The target was a DUF433 domain-containing protein from Haloferacales: MGVVRDREHSDGAPTIEGTGIRVEDIASAYEHSGYSPDEITQLYPDLSLGDVHRALAYYYDHIDDFRTSSSEPASA

The starting binder was an antibody Fv: VH: QVQLVQSGAEVKKPGASVKVSCKAFGYTSTHDYSHWVRQAPGQGLEWVGWIYFSKGKTNYAQKFQGRVTMTRDTSISTAYMELSRLRSDDTAVYYCARGGRFGMSALVPAYWGQGTMVTVSS VL: DIQMTQSPSSVSASVGDRVTIACRASQSIKYRLNWYQQRPGKAPQLLIYAADNLASGVPSRFSGSGSGTDFTLTINSLQPEDFATYYCQQESLLLLTFGGGTKLEIK

The two are predicted to dock like this:
């Protein structure tokens, strides 16, 4: 499964295709909560280990997009 | 705005069963955990178990193993907890909680229902 | 199961005080520790997740710290609305355990 953006899901945030699971949430589990990639597949049973690694690679390849928008989009 | 609305209060006799529902509004993901947490009068919080909404996998605290069943209906965004062979010390407020969003893990009990009082009296 | 020990069980403080509440896990839970506030008659509310991340809408006077087995919730400059019960909760091994709670009372 690849990383996709869908305007109708998560306001176009990057997600794992077919799951709706956000790249940012996977990255937060890894960076903030200290879950290993193997543990993330236990946390999200819908994800393969490959999905997790693709999400983390996407996150770090696009790190500026995530760190400049760490807050939720304002609705007003 | 995520809102969890639980079914109403229940009064039961020892030996009976109770089934509590928790419907989510404004919550579009099914790739998260629905928790049940209880609180006896004047006591602390006690985790009962979780159900992973999309696949229905469950995990129960050992204390409740064999007496609790958690289910869900993904089409109406509703989780259920059934507790059997009730006894007086099961008297508590039963809360549902759903997993986090926007940068927190799906396992974090981030959104909470209003609670359902279950009273077990002889 | 991982046991969570929360201390103190109660604390008396005045508006404007700084309060520190401790939570200890029986084995390492890395950063998998959340904090909740519960006002009387209300459901718990998430304050802090993953040890030190403020949940949306939580005032900056709340902060969390720690990792492994020892964790701290700090409330700077207590406000009247902060008098409540506080719980820590761990999520390691896909199991959840709450601490016993700390009741914060007005002095």
């Amino acid at each position: 499964m690849g990383v996709v953006r869908d305007r109708e899901h998560s306001d176009g945030a990057p997600t794992i295709e077919g799951t709706g699971i956000r790249v940012e949430d996977i990255a937060s589990a890894y960076e903030h909560s200290g879950y290993s990639p193997d543990e993330i597949t236990q946390l999200y049973p819908d994800l393969s280990l490959g999905d997790v690694h693709r999400a983390l690679a996407y996150y770090y390849d696009h790190i500026d997009d995530f760190r400049t928008s760490s807050s939720e989009p304002a609705s007003a | 705005q995520v809102q969890l609305v639980q079914s109403g209060a229940e009064v039961k006799k020892p030996g009976a069963s109770v089934k509590v529902s928790c419907k989510a509004f404004g919550y579009t993901s099914t790739h998260d955990y629905s928790h049940w947490v209880r609180q006896a009068p004047g006591q602390g919080l006690e985790w009962v178990g979780w159900i992973y909404f999309s696949k229905g996998k469950t995990n129960y605290a050992q204390k409740f193993q064999g007496r609790v069943t958690m289910t869900r209906d993904t089409s109406i965004s509703t989780a259920y907890m059934e507790l059997s062979r009730l006894r007086s010390d099961d008297t508590a407020v039963y809360y549902c909680a759903r997993g986090g969003r926007f940068g927190m893990s799906a396992l974090v009990p981030a959104y909470w229902g209003q609670g359902t009082m279950v009273t077990v009296s002889s | 199961d991982i046991q969570m020990t929360q201390s103190p069980s109660s604390v008396s403080a005045s508006v404007g005080d700084r309060v520190t509440i401790a939570c200890r896990a029986s084995q390492s839970i890395k950063y998998r520790l959340n904090w909740y506030q519960q006002r009387p008659g209300k459901a718990p509310q998430l304050l802090i997740y993953a040890a030190d991340n403020l949940a949306s809408g939580v005032p900056s006077r709340f902060s969390g710290s720690g990792s492994g087995t020892d964790f701290t919730l700090t409330i700077n400059s207590l406000q009247p609305e902060d008098f409540a019960t506080y719980y820590c909760q761990q999520e390691s091994l896909l199991l959840l355990t709450f601490g016993g709670g700390t009741k914060l009372e007005i002095k």

Binder residues carry the prefix H: for the heavy chain or L: for the light chain, and target residues carry none. Numbering runs sequentially along each chain and follows no antibody scheme. All structures and binding effects here were computed, not measured.

The site combined helices and loops. The heavy chain faced loop residues T19, I21, R22 and Y44 through D46, along with helical S28 and L43. The light chain covered H32 through Y35, where a helix gave way to a loop, and reached helical E39, Q42 and L43. Each variant was made from the current lead, initially the starting Fv, and ranked against it.

## Variant 1: H:F102Y and L:K30Y

The binder with H:F102Y and L:K30Y was expected to bind about as avidly as the current lead. In CDR-H3, H:F102 lay against R22 and E72. Tyrosine kept that aromatic packing, extended it to P73 and made a backbone hydrogen bond to D25. In CDR-L1, L:K30 had hydrogen-bonded to the G34 backbone, whereas its replacement only grazed S33. A gain and a loss may have cancelled, or both may have been minor. Neither mutation was kept.

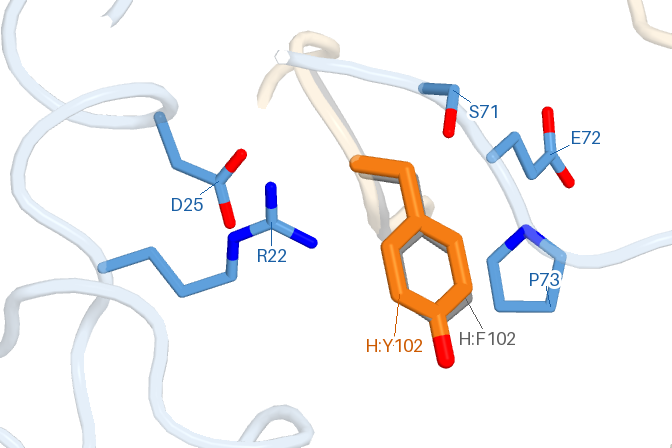
H:F102Y is shown with the old side chain in gray, the new one in orange, and target residues including R22, D25, E72 and P73 in blue. These views use one predicted model apiece and draw its polar contacts as dashes; some don't hold up in repeat predictions, and the text doesn't count them.

## Variant 2: H:Y33N and H:G103D

The predicted outcome of H:Y33N with H:G103D was a loss of binding, and the pair was dropped. H:Y33 in CDR-H1 had rested on L43 and hydrogen-bonded to the backbone of Q42 and L43. The shorter asparagine made no lasting contact. In CDR-H3, aspartate lost the backbone hydrogen bond from H:G103 to S28 and merely brushed R22. New contacts elsewhere, including H:Y52 against Y44, evidently did not compensate. Either mutation could have been responsible.

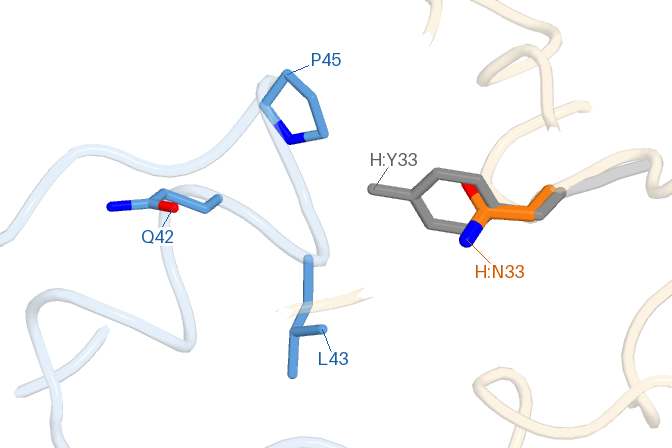
H:Y33N is shown beside target residues Q42, L43 and P45.

## Variant 3: L:N53I

The binder bearing L:N53I was predicted to engage the target more tightly than the current lead. Asparagine at this CDR-L2 position had hardly reached the target's H32, while isoleucine packed against it. A histidine ring offers a flat face to nonpolar neighbors, which probably suited the hydrocarbon side chain better than the amide. L:N53I was carried forward.

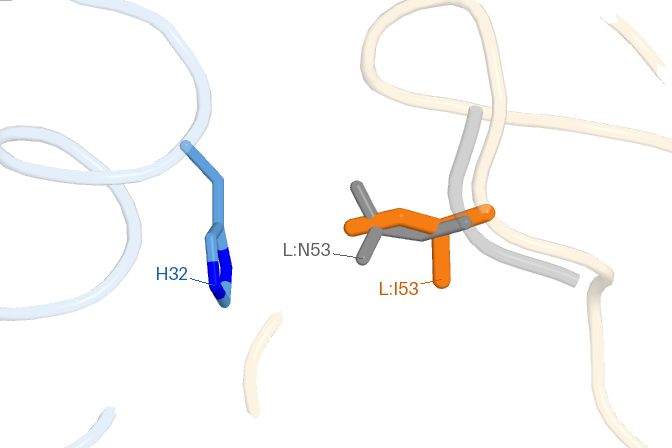
L:N53I is shown next to target residue H32.

## Variant 4: H:Y52V

With H:Y52V, the binder was expected to bind far less avidly, so the current lead stood. H:Y52 in CDR-H2 had lain across P45 and D46 and hydrogen-bonded to D46. Valine has neither a ring to cover a proline nor a hydroxyl to offer a carboxylate. The variant could not be placed reliably on the target, so this explanation was inferred from the tyrosine's contacts alone.

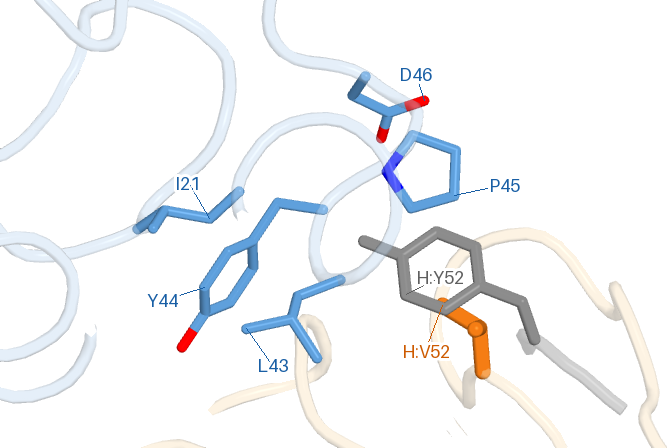
H:Y52V is shown with target residues I21, L43, Y44, P45 and D46.

## Variant 5: H:G103S and H:M104Q

The computed result of H:G103S with H:M104Q was weaker binding, and neither was retained. In the current lead, the backbone of H:G103 hydrogen-bonded to D25 and S28, but serine held no stable contact. H:M104 had lightly touched D25, S28 and Y44, and glutamine stayed near only D25. A hydrogen bond also appeared between L:D52 and the target's H32. This stretch of CDR-H3 seemed to sit less well on the helix, though the cost could not be assigned to either mutation.

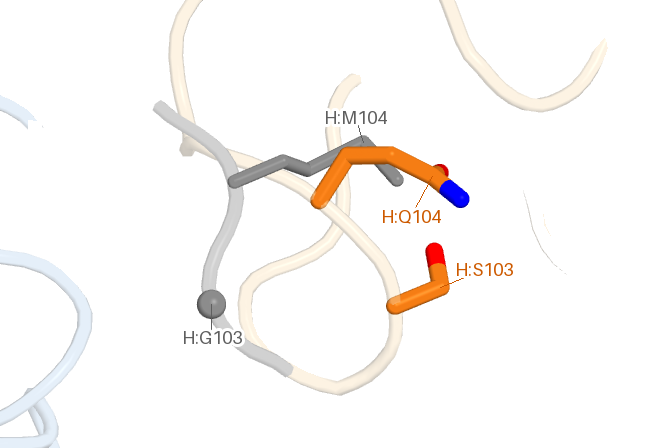
H:G103S and H:M104Q are shown with the old binder laid onto the new pose and no target residue near enough to draw.

## Variant 6: H:R101E and L:R32G

The binder bearing H:R101E and L:R32G was modelled as engaging far less tightly than the current lead and was set aside. No dependable model of its complex emerged. L:R32 in CDR-L1 had formed a salt bridge with E39, hydrogen-bonded to the backbone of S33 and G34, and leaned on S33 and Y35. Glycine has no side chain for such work, which made it the likelier cause. However, H:R101 in CDR-H3 had skimmed D25, and a glutamate there might have added charge repulsion.

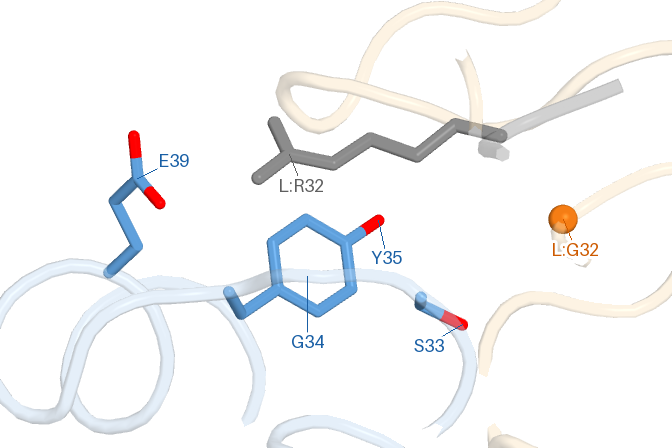
L:R32G is shown with target residues S33, G34, Y35 and E39.

## Variant 7: H:R101G

The binder with H:R101G was expected to bind more avidly than the current lead. Arginine had made only marginal contact with D25. With glycine in its place, the backbones of both H:G101 and H:G100 hydrogen-bonded to R22, and H:H31 settled against D46. Removing a bulky, positive side chain plausibly let the loop approach the target's own arginine. H:R101G joined L:N53I in the current lead.

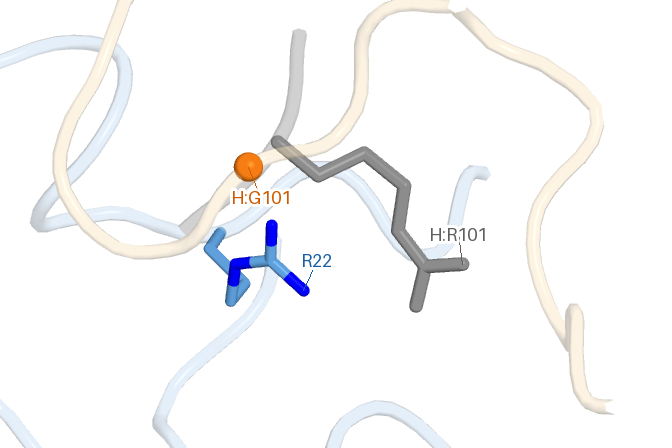
H:R101G is shown beside target residue R22.

## Variant 8: H:S105T and L:L94D

The predicted outcome of H:S105T with L:L94D was no real change in binding. In CDR-H3, H:S105 had sat at the edge of contact with A29, L43 and Y44. Threonine, larger by a methyl group, fitted against A29, Y35 and L43. In CDR-L3, aspartate gave up the packing of L:L94 on Q42 and L43, but neighboring L:L93 took up those contacts, perhaps cushioning the loss. The pair was not carried forward.

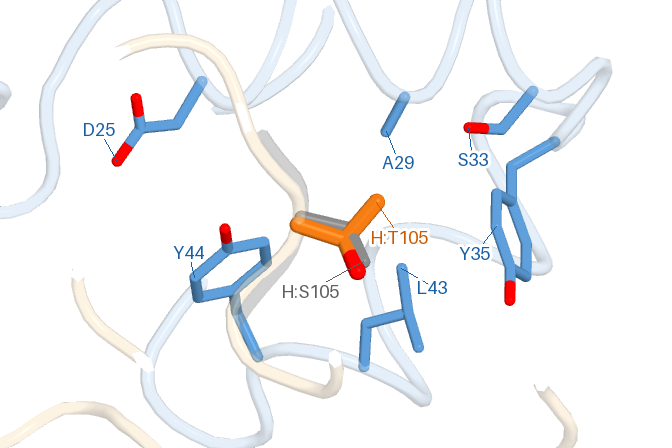
H:S105T is shown among target residues including A29, Y35, L43 and Y44.

## Variant 9: H:M104I

The binder bearing H:M104I was predicted to engage far less tightly, and methionine stayed. Its slight contacts with D25, S28 and Y44, reduced to D25 with isoleucine, hardly explained so large an effect. Elsewhere, however, H:G100 lost its backbone hydrogen bond to R22 and H:H31 its packing on D46. Isoleucine branches close to the backbone and may have distorted a loop that accommodated the flexible methionine.

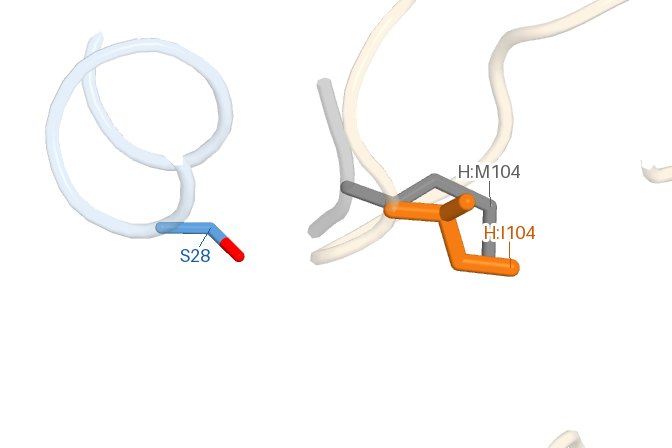
H:M104I is shown near target residue S28.

## Variant 10: H:Y33L

With H:Y33L, the binder was expected to bind far less avidly than the current lead, and the mutation was discarded. Tyrosine had packed against L43 and hydrogen-bonded to its backbone, while the leucine variant gave no trustworthy bound arrangement. Unlike variant 2, this one isolated the position. It suggested that hydrophobicity alone could not replace tyrosine's ring, reach and hydroxyl.

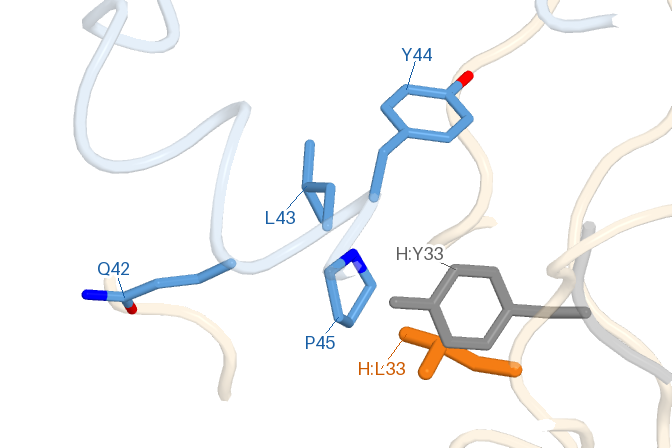
H:Y33L is shown with target residues Q42, L43, Y44 and P45.

## Variant 11: H:H31Q

H:H31Q brought no real change in computed binding and was not kept. Like histidine, glutamine at this CDR-H1 position hydrogen-bonded to the T19 backbone and lay against T19, I21 and D46. Only the hydrogen bond to D46 disappeared. The two polar side chains have similar reach, and the missing bond apparently contributed little, perhaps because CDR-H2 also supplied partners for D46.

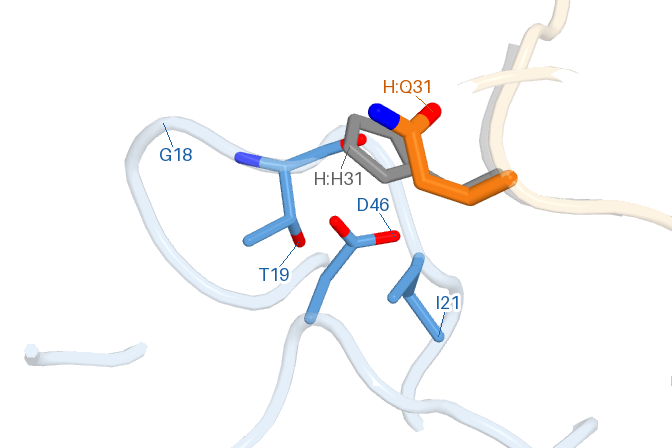
H:H31Q is shown with target residues G18, T19, I21 and D46.

## Variant 12: H:G101A

The binder bearing H:G101A was modelled as engaging about as tightly as the current lead, which retained glycine. Alanine preserved the backbone hydrogen bond to R22. Since a methyl group was tolerated, the benefit in variant 7 probably came from removing arginine's bulk or charge, with little owed to glycine's unusual flexibility.

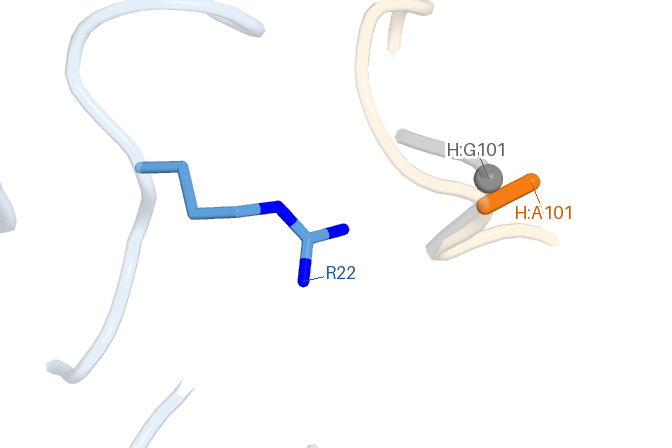
H:G101A is shown next to target residue R22.

## Variant 13: H:A106L and L:A50Y

The binder with H:A106L and L:A50Y was expected to bind far less avidly, and both mutations were dropped. In CDR-H3, leucine still rested on Y44 but lost alanine's backbone hydrogen bond to it. In CDR-L2, L:A50 had contacted only the target's H32. Tyrosine added a backbone hydrogen bond to that residue and spread onto S28 and S33, while L:D52 also bonded to the histidine.

Meanwhile, H:H31 lost its hydrogen bond to T19, H:G100 its bond to R22, and L:Y31 its packing on S33. One or both larger side chains may have shifted the Fv, so that local gains came at the expense of the overall fit.

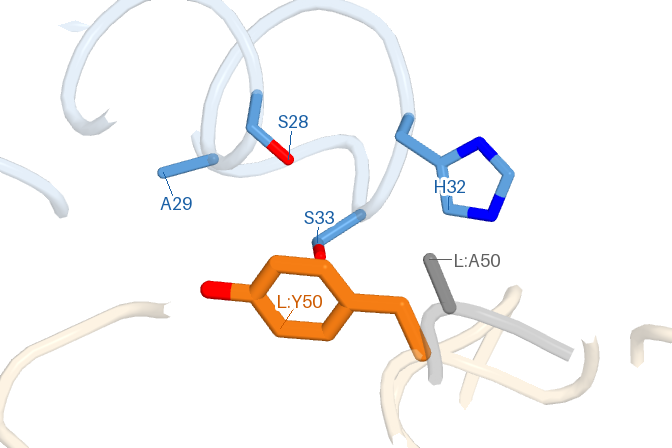
L:A50Y is shown with target residues S28, A29, H32 and S33.

## Variant 14: H:K57D and H:A106P

The predicted outcome of H:K57D with H:A106P was a gain in binding. In CDR-H2, H:K57 had no persistent contact, and aspartate just reached P45. Proline lost alanine's backbone hydrogen bond to Y44 but packed against both L43 and Y44. Its compact ring may have suited this hydrophobic patch and stiffened CDR-H3, although the charge reversal could also have contributed. Neither mutation was tested alone, and both entered the current lead.

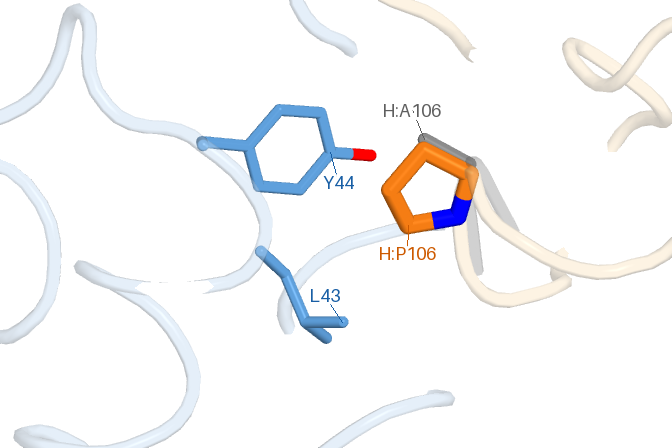
H:A106P is shown beside target residues L43 and Y44.

## Variant 15: H:F102D

The binder bearing H:F102D was predicted to engage far less tightly than the current lead, so phenylalanine remained. Its ring had by now come to lie on S10 and R22. Aspartate formed a salt bridge with R22, but the packing vanished, as did the backbone hydrogen bond from H:G100 to R22. Burying charge costs hydration, and the ion pair probably could not repay both that cost and the loss of an aromatic surface against arginine.

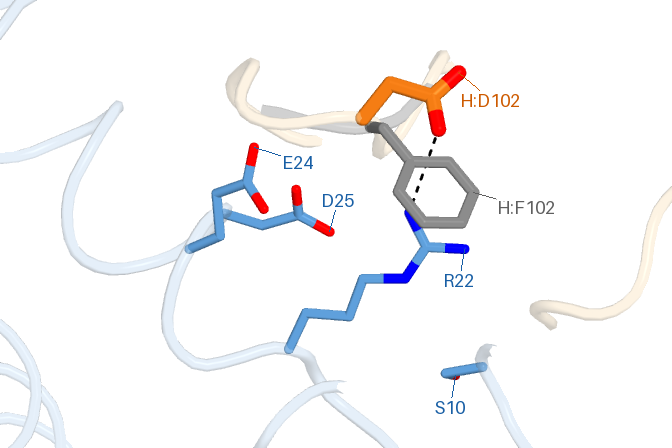
H:F102D is shown with target residues S10, R22, E24 and D25.

## Variant 16: H:Y33E

With H:Y33E, the binder was expected to bind far less avidly, leaving the current lead unchanged. Glutamate only skirted Q42 and L43, without tyrosine's packing or its hydrogen bond to the L43 backbone. H:Y52 gained contact with Y44 and H:D57 with P45, but H:H31 lost its packing on D46, L:L94 its packing on L43, and H:G100 its bond to R22. Together with the asparagine and leucine variants, this suggested that tyrosine helped seat the wider interface.

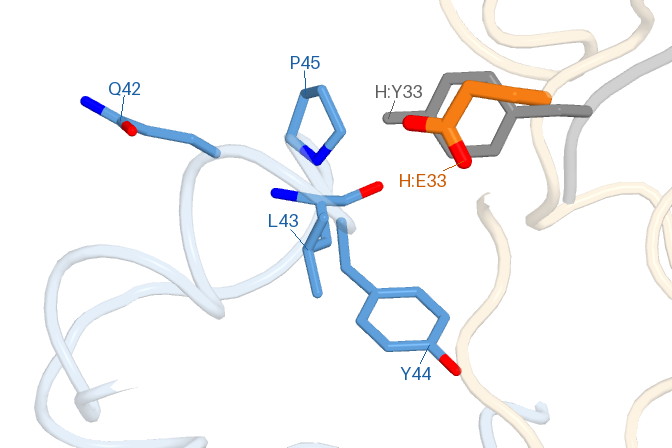
H:Y33E is shown with target residues Q42, L43, Y44 and P45.

## Variant 17: H:G103R

The computed outcome of H:G103R was no real change in binding, and it was not adopted. Arginine kept glycine's backbone hydrogen bonds to D25 and S28. It added packing and a salt bridge with E24, plus hydrogen bonds to S70 and the F66 backbone, and H:F102 also met E24. The cost of ordering a long, charged side chain may have offset these additions. The position evidently did not require glycine, and the backbone bonds, lost in variants 2 and 5, may have mattered more.

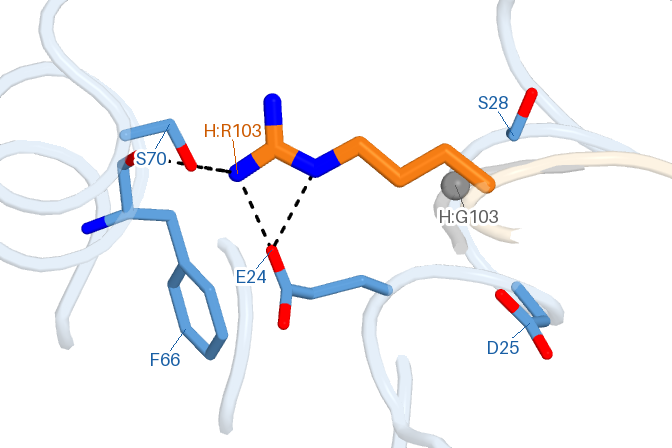
H:G103R is shown with target residues E24, D25, S28, F66 and S70.

## The final design and its interface

The best design overall was variant 14, which carried L:N53I, H:R101G, H:K57D and H:A106P and was predicted to bind far better than the starting Fv.

Its sequence was: VH: QVQLVQSGAEVKKPGASVKVSCKAFGYTSTHDYSHWVRQAPGQGLEWVGWIYFSKGDTNYAQKFQGRVTMTRDTSISTAYMELSRLRSDDTAVYYCARGGGFGMSPLVPAYWGQGTMVTVSS VL: DIQMTQSPSSVSASVGDRVTIACRASQSIKYRLNWYQQRPGKAPQLLIYAADILASGVPSRFSGSGSGTDFTLTINSLQPEDFATYYCQQESLLLLTFGGGTKLEIK

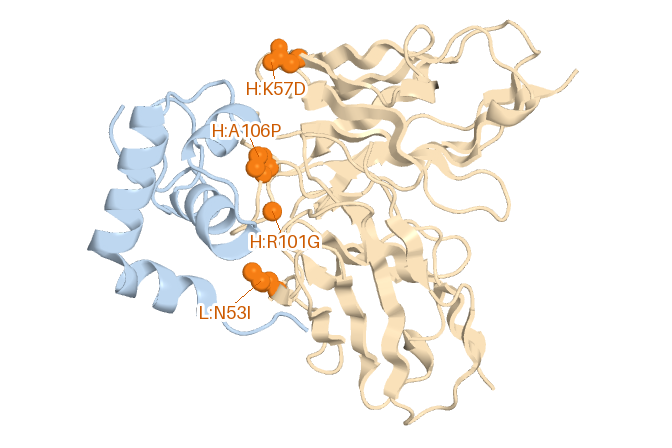
The whole final complex is shown with the target in pale blue, the binder in pale orange, and side chains that differ from the start as orange spheres.

The predictions favored aromatic side chains at three heavy-chain positions: H:Y33 on L43, H:Y52 on P45 and D46, and H:F102 on S10 and R22, where tyrosine also appeared acceptable. Polar support came from H:S54 at D46 and from histidine or glutamine at H:31, bonded to the T19 backbone.

In CDR-H3, they favored a small residue at H:101, backbone access to R22, D25 and S28, and methionine at H:104. H:P106, supported only in combination with H:D57, covered L43 and Y44, with H:L107 and L:L94 also on L43. On the light chain, nonpolar L:I53 was preferred against the target's H32, and L:E91 hydrogen-bonded to Y35. L:R32 looked worth preserving for its network with S33 through Y35 and E39, although it was never changed alone.

The predictions argued against the nonaromatic replacements tried at H:33, H:52 and H:102, against arginine at H:101 and isoleucine at H:104, and against enlarging H:106 and L:50 together. Overall, they favored modest additions of packing that left the aromatic contacts and the backbone bonds to R22, D25 and S28 in place.